Client: A lone tryptophan sits on a strand at this site on CutA, a bacterial divalent-cation tolerance protein. The binder is a nanobody.

The target sequence is: MSHSTRMLFCTCGDEQEASALAHYLIEEKLAACVNIIPKVQSVYEWNGKVESDTELLLIIKTSKLKLQSLKDAIKQKHSYDSPELISFKIDDGLPEYLSWIEAQTK

The starting nanobody is: DVQLVESGGGLVQPGGSLRLSCAASGRGLGKAVLGWFRQAPGKEREFIGAILVAFDTTYYALSEKGRFTISRDNSKNTLYLQMNSLRPEDTAVYYCAARVRRFRPESDFNYWGQGTLVTVSS

Backbone model:
Amino acid sequence: MSHSTRMLFCTCGDEQEASALAHYLIEEKLAACVNIIPKVQSVYEWNGKVESDTELLLIIKTSKLKLQSLKDAIKQKHSYDSPELISFKIDDGLPEYLSWIEAQTK
Amino acid sequence: DVQLVESGGGLVQPGGSLRLSCAASGRGLGKAVLGWFRQAPGKEREFIGAILVAFDTTYYALSEKGRFTISRDNSKNTLYLQMNSLRPEDTAVYYCAARVRRFRPESDFNYWGQGTLVTVSS
């Protein structure tokens, strides 16, 4: 039995926003769980120059049912104009955990 | 382009209360962080607290002892700082500030009001 669960990566520029966004997603049942990794170094090119910034990484677990609503909410709430938000299918996992993700995002 | 205009400063007796207002206008305010700072004569600018507009969530400097409350009205164009139990050491110019992000992380508040003077004296 395959589940329709998704894992998303989203970065935030500060701890207050990361926490507020994570709580919002859980409260609105747009995600079952959000892990917050408190320090990641983001390296990228911007205006012809390589930049390096410290950010926080959100690892968001949700269901396919809520994926579009989740993307819309992050676009609406996130302070970046074009936030990093990418989605992966969860190919496999413990069935009870995957079922829990779906149950929390009904 | 964000514009911030503070008002409500003035002379108040120790133990008194005062409410400062910050009229905010411009693009991007719906996702902004709006904050209050103060600067006493000869001292560094001090963070008081802020509100994350998108979440209607407030937070305060670790040194804040609960005498000040940040709020925003229903129009969502005015930020308030309610100051209670005022002391002479609260005498300072109070500033409203905004942090608006676009593509990359920016940690500093990048828009500032002109400031409003609060004097706490007998």

How do they meet?

Consultant: Every structure and binding verdict here comes from prediction, not measurement. Numbering is sequential along each chain, with no antibody scheme. The binder's CDR1 and CDR2 lie against the target's helices and an adjoining loop, while CDR3 reaches across loops and strands to that tryptophan, Trp46. Each round modifies the parent, the best design so far.

Client: What does p.Arg102Tyr do to the binder's affinity?

Consultant: It lowers predicted affinity sharply. In CDR3, Arg102 shares a backbone-to-backbone hydrogen bond with target Asp81. Tyrosine could in principle keep that bond, but the variant cannot be placed reliably, so contacts don't explain the loss.

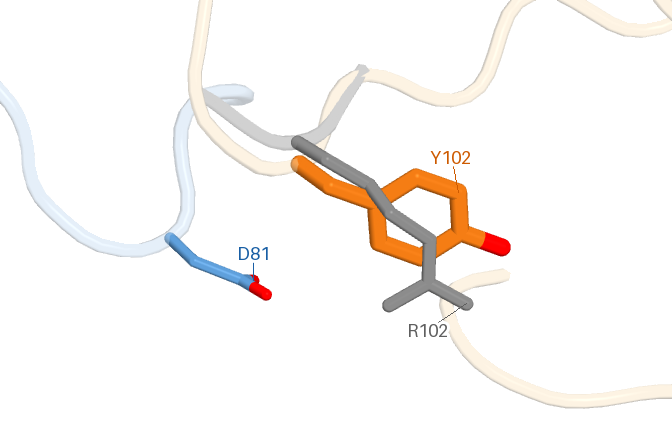
Close-up of p.Arg102Tyr with target Asp81, showing the old side chain in gray, the new one in orange and the target in blue. In every panel, a dashed line is a polar contact in that particular model; a bond that most other predictions lack is treated as absent in the text.

Client: Gain, loss or no change from p.Arg101Asp with p.Arg104Tyr?

Consultant: A large predicted loss. In the parent's CDR3, Arg101 forms a salt bridge with target Asp14, and Arg104 with target Glu51 and Asp53. The variant has no dependable binding geometry. Losing those charge pairs is a plausible cause, though neither substitution can be blamed alone.

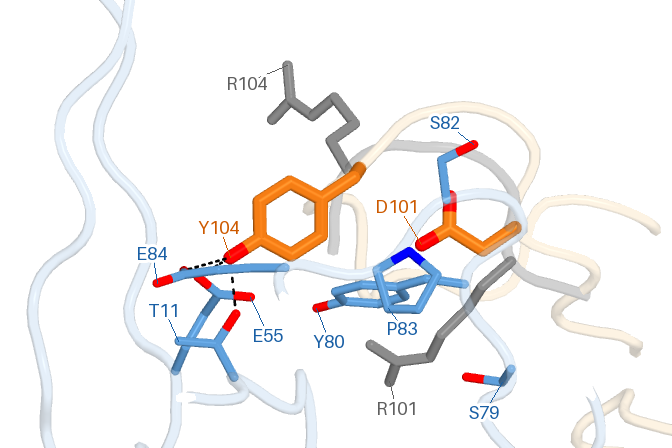
Substitutions p.Arg101Asp and p.Arg104Tyr, with target Thr11, Glu55, Ser79, Tyr80 and Glu84.

Client: Is binding preserved in the p.Ala54Ile variant?

Consultant: No, it's predicted to be reduced. Ala54 in CDR2 rests against target Lys77 and hydrogen-bonds to it through its own backbone. Isoleucine keeps the contact but loses the bond, perhaps because its bulk displaces the backbone.

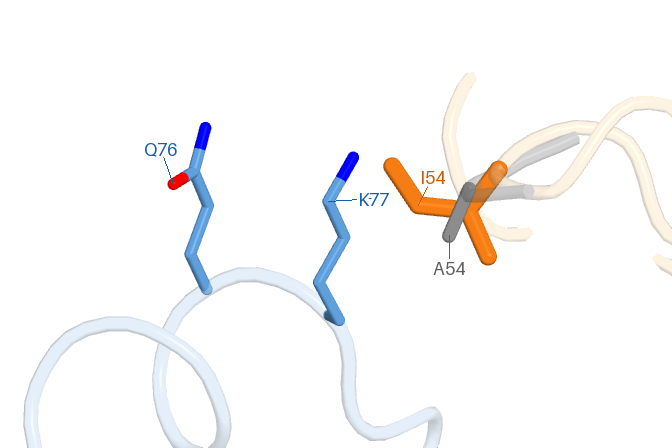
Close-up of p.Ala54Ile with target Gln76 and Lys77.

Client: What's the binding outcome of p.Ala54Asp?

Consultant: A large predicted reduction. An acid beside target Lys77 looks attractive, yet no trustworthy complex emerges. Taken with isoleucine, this suggests the position prefers a small side chain.

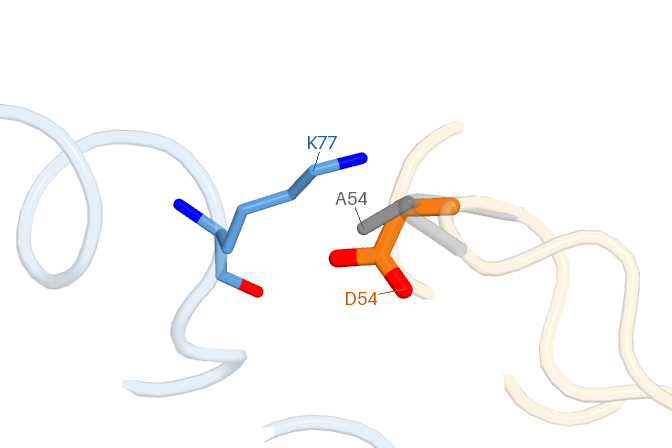
Close-up of p.Ala54Asp with target Lys77.

Client: Does p.Arg102Leu improve binding, or is it a liability?

Consultant: It's a predicted liability. Leucine keeps the backbone bond to target Asp81 and adds contact with target Tyr80. New polar contacts appear elsewhere too, but binder Arg101 loses its salt bridge to target Asp14 and its contact with target Gly13 and Ser79. Disturbing that neighbour may outweigh the gains.

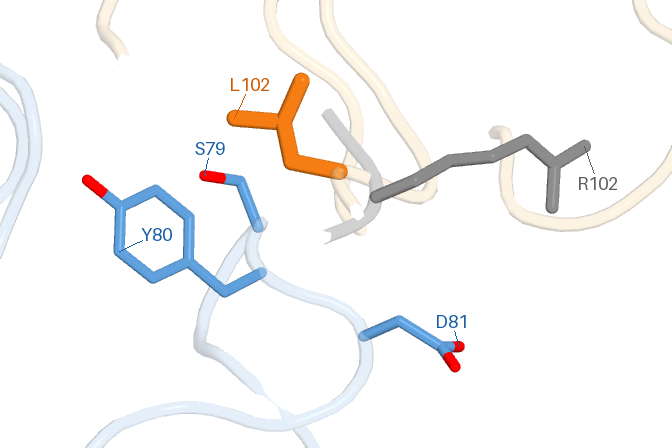
Close-up of p.Arg102Leu with target Ser79, Tyr80 and Asp81.

Client: What do p.Leu52Val and p.Arg101Asn together do to affinity?

Consultant: They lower predicted affinity greatly. Leu52 in CDR2 lies against the target's helical Gln16 and Glu17, while binder Arg101 pairs with target Asp14. Both replacements are shorter, and asparagine is uncharged, but without a reliable model of the complex the cause stays open.

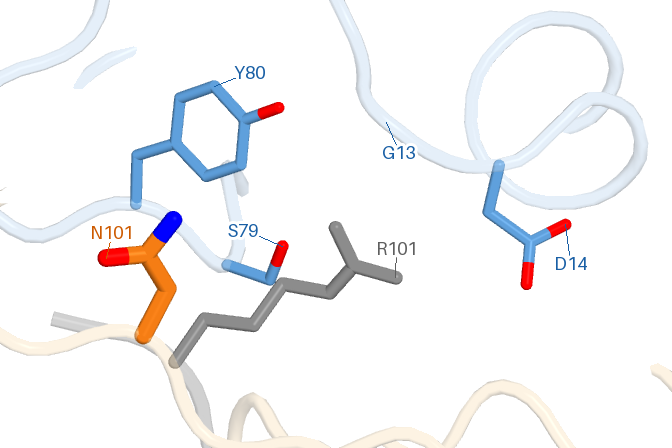
Close-up of p.Arg101Asn with target Gly13, Asp14, Ser79 and Tyr80.

Client: Gain, loss or no change from p.Arg101Glu?

Consultant: A predicted loss. Glutamate holds no lasting contact, plausibly because target Asp14 repels it. The damage spreads along CDR3: Arg102 loses its backbone bond to target Asp81, and Arg104 its salt bridge to target Asp53. The starting design remains the parent.

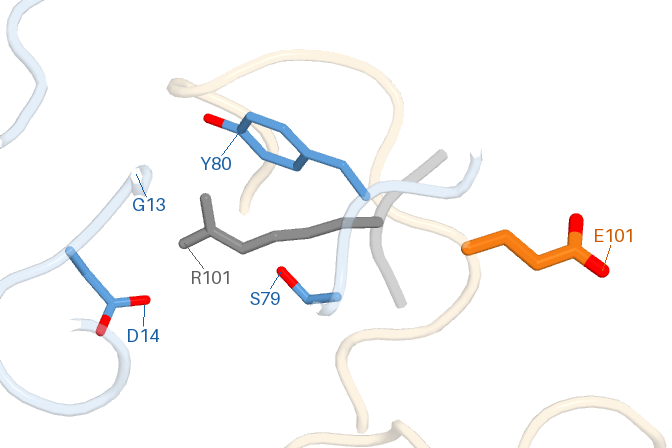
Close-up of p.Arg101Glu with target Gly13, Asp14, Ser79 and Tyr80.

Client: Is binding preserved with p.Gly28Arg plus p.Phe103Val?

Consultant: Preserved and improved, by prediction, so both enter the parent. In CDR1, Gly28 has no stable contact, whereas arginine forms a salt bridge with target Asp81 and a hydrogen bond to the backbone of target Ser79. In CDR3, valine keeps phenylalanine's contact with target Trp46 but not with Ser82. Binder Arg101 also gains a salt bridge to target Glu17. This round cannot divide the credit.

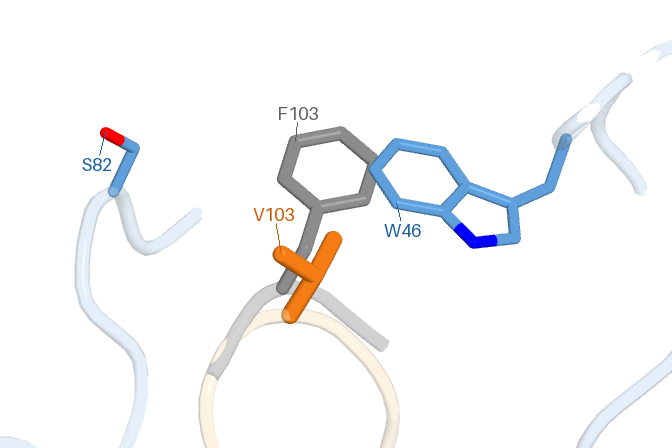
Close-up of p.Phe103Val with target Trp46 and Ser82.

Client: What's the binding outcome of p.Pro105Gly?

Consultant: A predicted improvement, which is carried forward. Pro105 in CDR3 sits against target Gly13, Asp53, Glu55 and Tyr80; glycine only grazes target Tyr44 and Asp53. However, binder Arg104 rearranges. It gives up target Glu51 and a hydrogen bond to Tyr44, bonds to target Thr11, and settles against Tyr44 and Glu55. A more flexible backbone may let the arginine seat better.

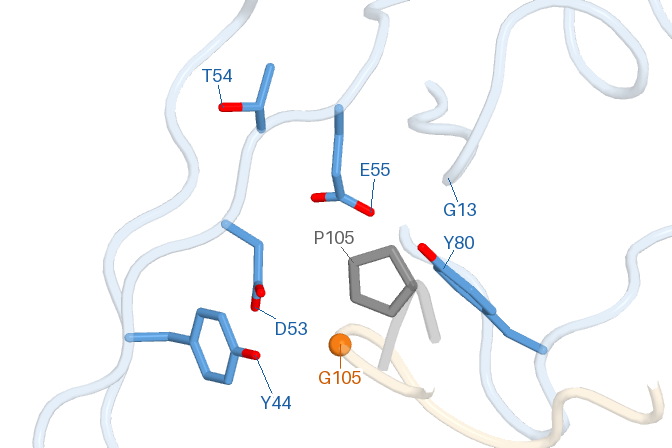
Close-up of p.Pro105Gly with target Gly13, Tyr44, Asp53, Glu55 and Tyr80.

Client: Does p.Val103Phe improve binding, or is it a liability?

Consultant: It improves predicted binding, and this reversion joins the parent. Valine by now only brushes target Trp46 and Tyr80, while phenylalanine rests against Trp46, probably helped by its broad aromatic ring. That hints that binder Arg28 drives the earlier paired gain, although the surrounding loop has since changed.

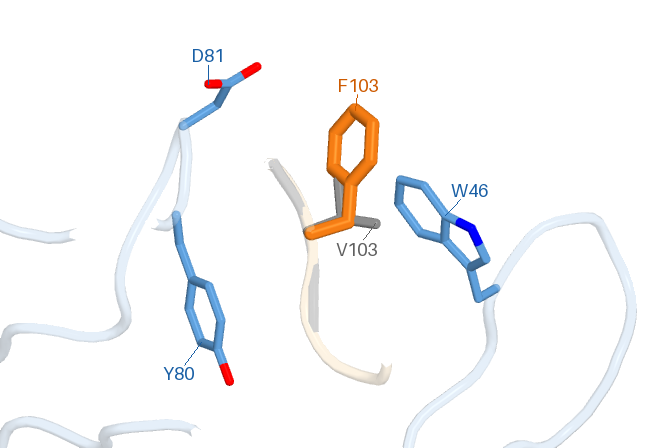
Close-up of p.Val103Phe with target Trp46, Tyr80 and Asp81.

Client: What does p.Arg102Val do to affinity?

Consultant: It lowers predicted affinity. In this parent, Arg102 lies against target Asp81 and forms a salt bridge with it, besides the backbone bond. Valine keeps only the backbone bond, suggesting that the side chain contributes too.

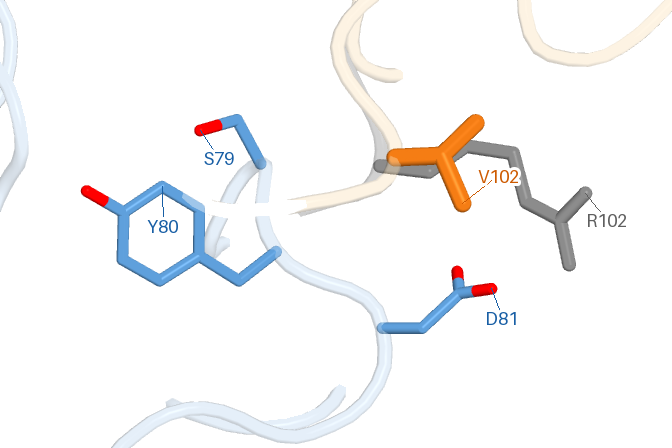
Close-up of p.Arg102Val with target Ser79, Tyr80 and Asp81.

Client: Gain, loss or no change from p.Arg101Pro?

Consultant: A large predicted loss. Binder Arg101 bridges to target Asp14 and Glu17, hydrogen-bonds to Ser79 and lies along Ser79 and Tyr80. Proline retains just a contact with Ser79, and binder Arg102 loses its salt bridge. Beyond removing a charge, the rigid ring may distort the loop.

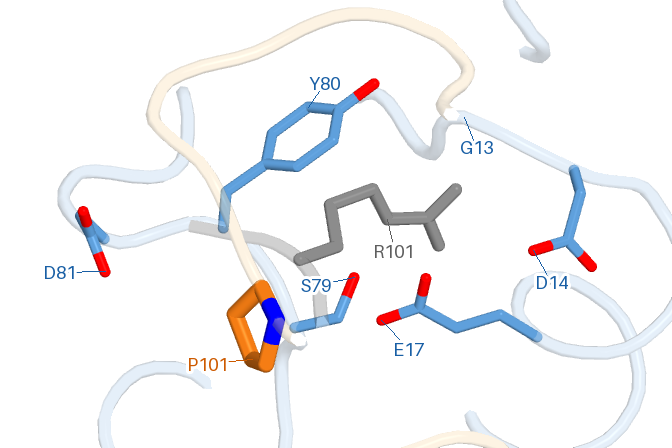
Close-up of p.Arg101Pro with target Asp14, Glu17, Ser79, Tyr80 and Asp81.

Client: Is binding preserved in the p.Arg104Thr variant?

Consultant: No, it's predicted to fall steeply. Threonine still touches target Tyr44 and Tyr80, and hydrogen-bonds to target Asp53 and Glu55. Gone are arginine's salt bridges to target Glu55 and Glu84 and its bond to Thr11. A short, neutral side chain seems a poor substitute among these acids.

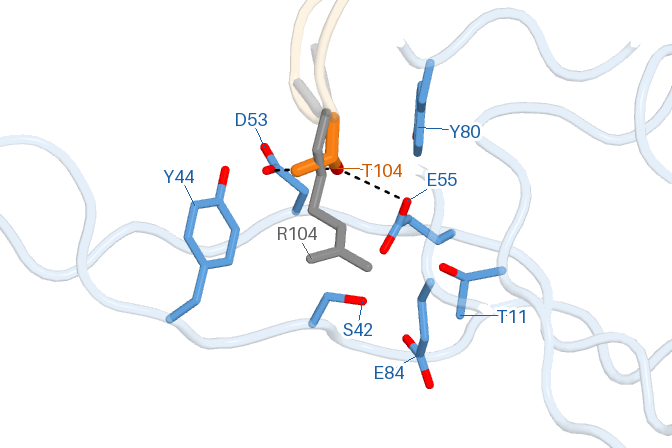
Close-up of p.Arg104Thr with target Thr11, Tyr44, Asp53, Glu55, Tyr80 and Glu84.

Client: What's the binding outcome of p.Arg104Phe?

Consultant: A large predicted reduction. Phenylalanine meets target Tyr44 and Tyr80 but makes none of arginine's polar contacts. Bulk against the tyrosines is apparently not enough.

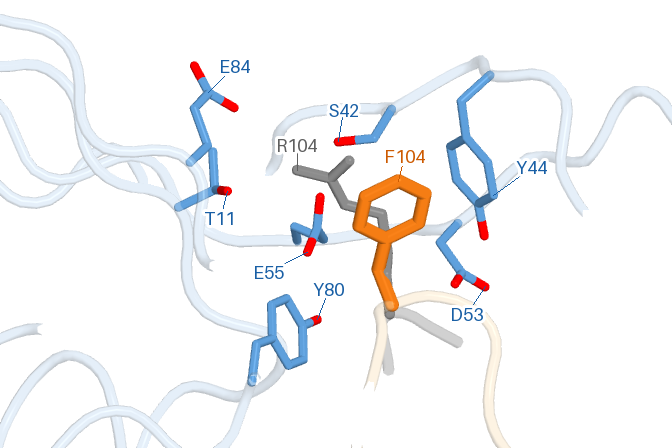
Close-up of p.Arg104Phe with target Thr11, Tyr44, Glu55, Tyr80 and Glu84.

Client: Does p.Thr57Asn with p.Arg104Gly improve binding, or is it a liability?

Consultant: It's a severe predicted liability. At CDR2 position 57, either residue merely skims target Ala20. Binder Gly104 offers one backbone bond, to target Tyr44, in place of arginine's whole network. The single substitutions at 104 make it the likelier cause, though position 57 is not tested alone.

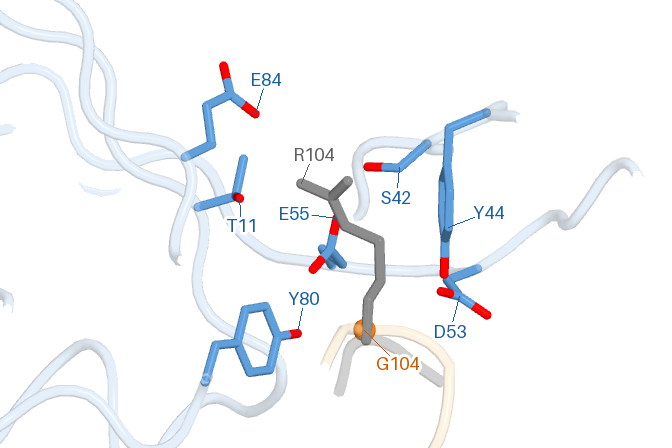
Close-up of p.Arg104Gly with target Thr11, Tyr44, Glu55, Tyr80 and Glu84.

Client: What does p.Arg101Ser do to affinity?

Consultant: It lowers predicted affinity. Serine scarcely reaches target Ser79 and Tyr80, and the salt bridges to target Asp14 and Glu17 vanish. Nothing is lost elsewhere, which points to the value of arginine's own reach and charge.

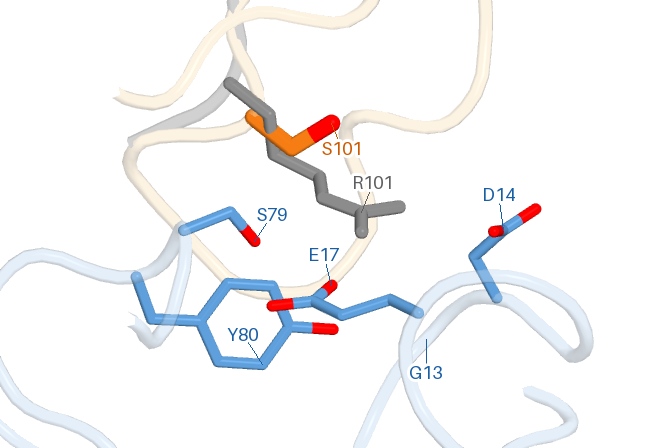
Close-up of p.Arg101Ser with target Asp14, Glu17, Ser79 and Tyr80.

Client: Gain, loss or no change from p.Arg102Lys with p.Arg104Thr?

Consultant: A large predicted loss. Despite its charge, lysine keeps only the backbone bond to target Asp81. Threonine again lacks the salt bridges to target Glu55 and Glu84. Since p.Arg104Thr is very costly alone, lysine's share is unclear.

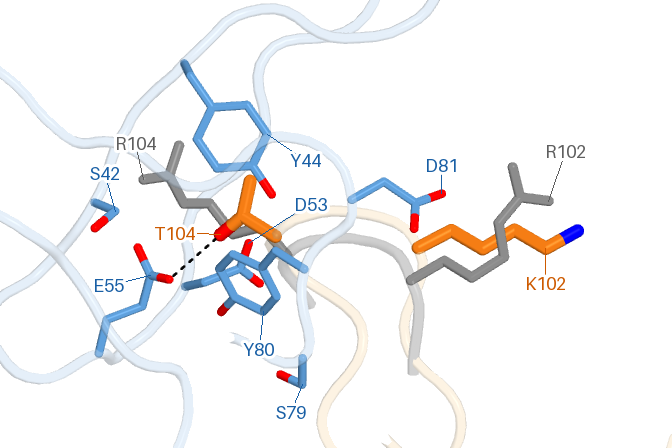
Substitutions p.Arg102Lys and p.Arg104Thr, with target Tyr44, Glu55, Tyr80 and Asp81.

Client: Is binding preserved with p.Phe103Ser plus p.Gly105Ser?

Consultant: No, it's predicted to be reduced. Binder Ser103 loses target Trp46, binder Ser105 finds no consistent partner, and the arginine between them loses its bond to target Thr11. The missing ring, reduced flexibility or both could be responsible.

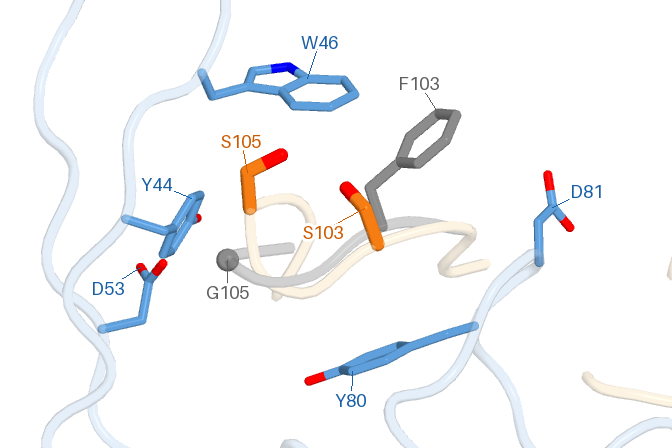
Substitutions p.Phe103Ser and p.Gly105Ser, with target Tyr44, Trp46, Asp53 and Tyr80.

Client: What's the binding outcome of p.Arg102Ile with p.Phe103Leu?

Consultant: A predicted reduction. Leucine still reaches target Trp46, but isoleucine loses every contact with target Asp81, including the backbone bond. That fits the other losses at binder position 102, without clearing leucine.

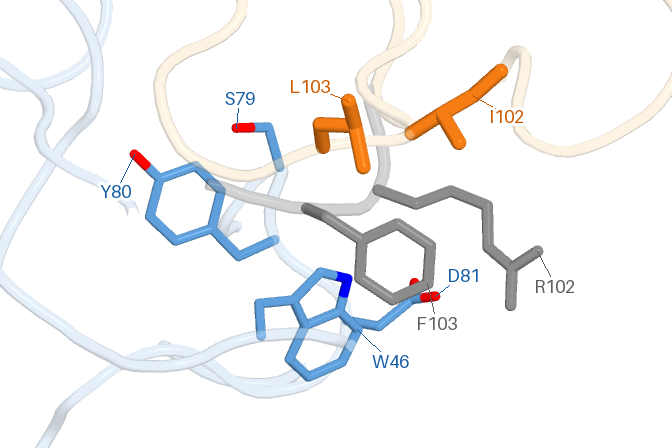
Substitutions p.Arg102Ile and p.Phe103Leu, with target Trp46, Ser79, Tyr80 and Asp81.

Client: Which design comes out best overall?

Consultant: The parent carrying p.Gly28Arg and p.Pro105Gly, with Phe103 restored. It is predicted to bind far better than the start, and its interface is modelled with confidence.

Its sequence is: DVQLVESGGGLVQPGGSLRLSCAASGRRLGKAVLGWFRQAPGKEREFIGAILVAFDTTYYALSEKGRFTISRDNSKNTLYLQMNSLRPEDTAVYYCAARVRRFRGESDFNYWGQGTLVTVSS

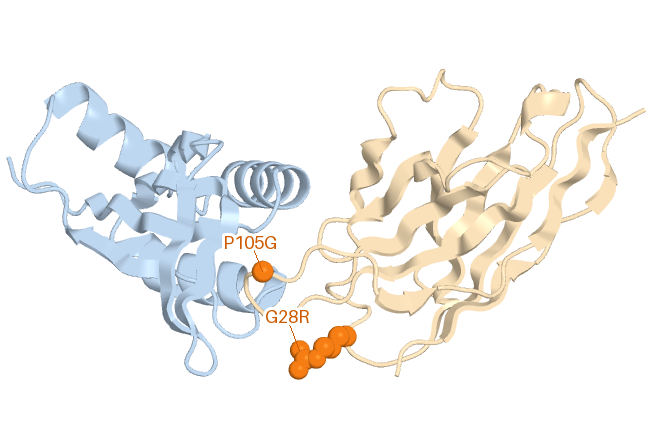
The whole final complex, with the target pale blue, the binder pale orange and side chains that differ from the start as orange spheres.

Client: So what does this target want from a binder?

Consultant: The predictions favor long, positive side chains that reach its acids while lying along its tyrosines. CDR3 supplies most of them: Arg101 for target Asp14 and Glu17, Arg102 for target Asp81, and Arg104 for target Glu55 and Glu84. They also favor phenylalanine at binder position 103 against target Trp46, flexible glycine at 105, and probably arginine at 28 as another partner for target Asp81.

In CDR2 they favor small Ala54 beside target Lys77. Binder Lys31, Leu52, Phe55, Tyr59 and Arg99 complete the modelled interface, with Phe55 covering target Ala20, Leu21 and Tyr24, though none is tested alone.

They argue against bulk or negative charge at binder position 54, and against swapping the arginines at 101, 102 and 104 for acidic, short or hydrophobic residues, even where the replacement adds contacts of its own.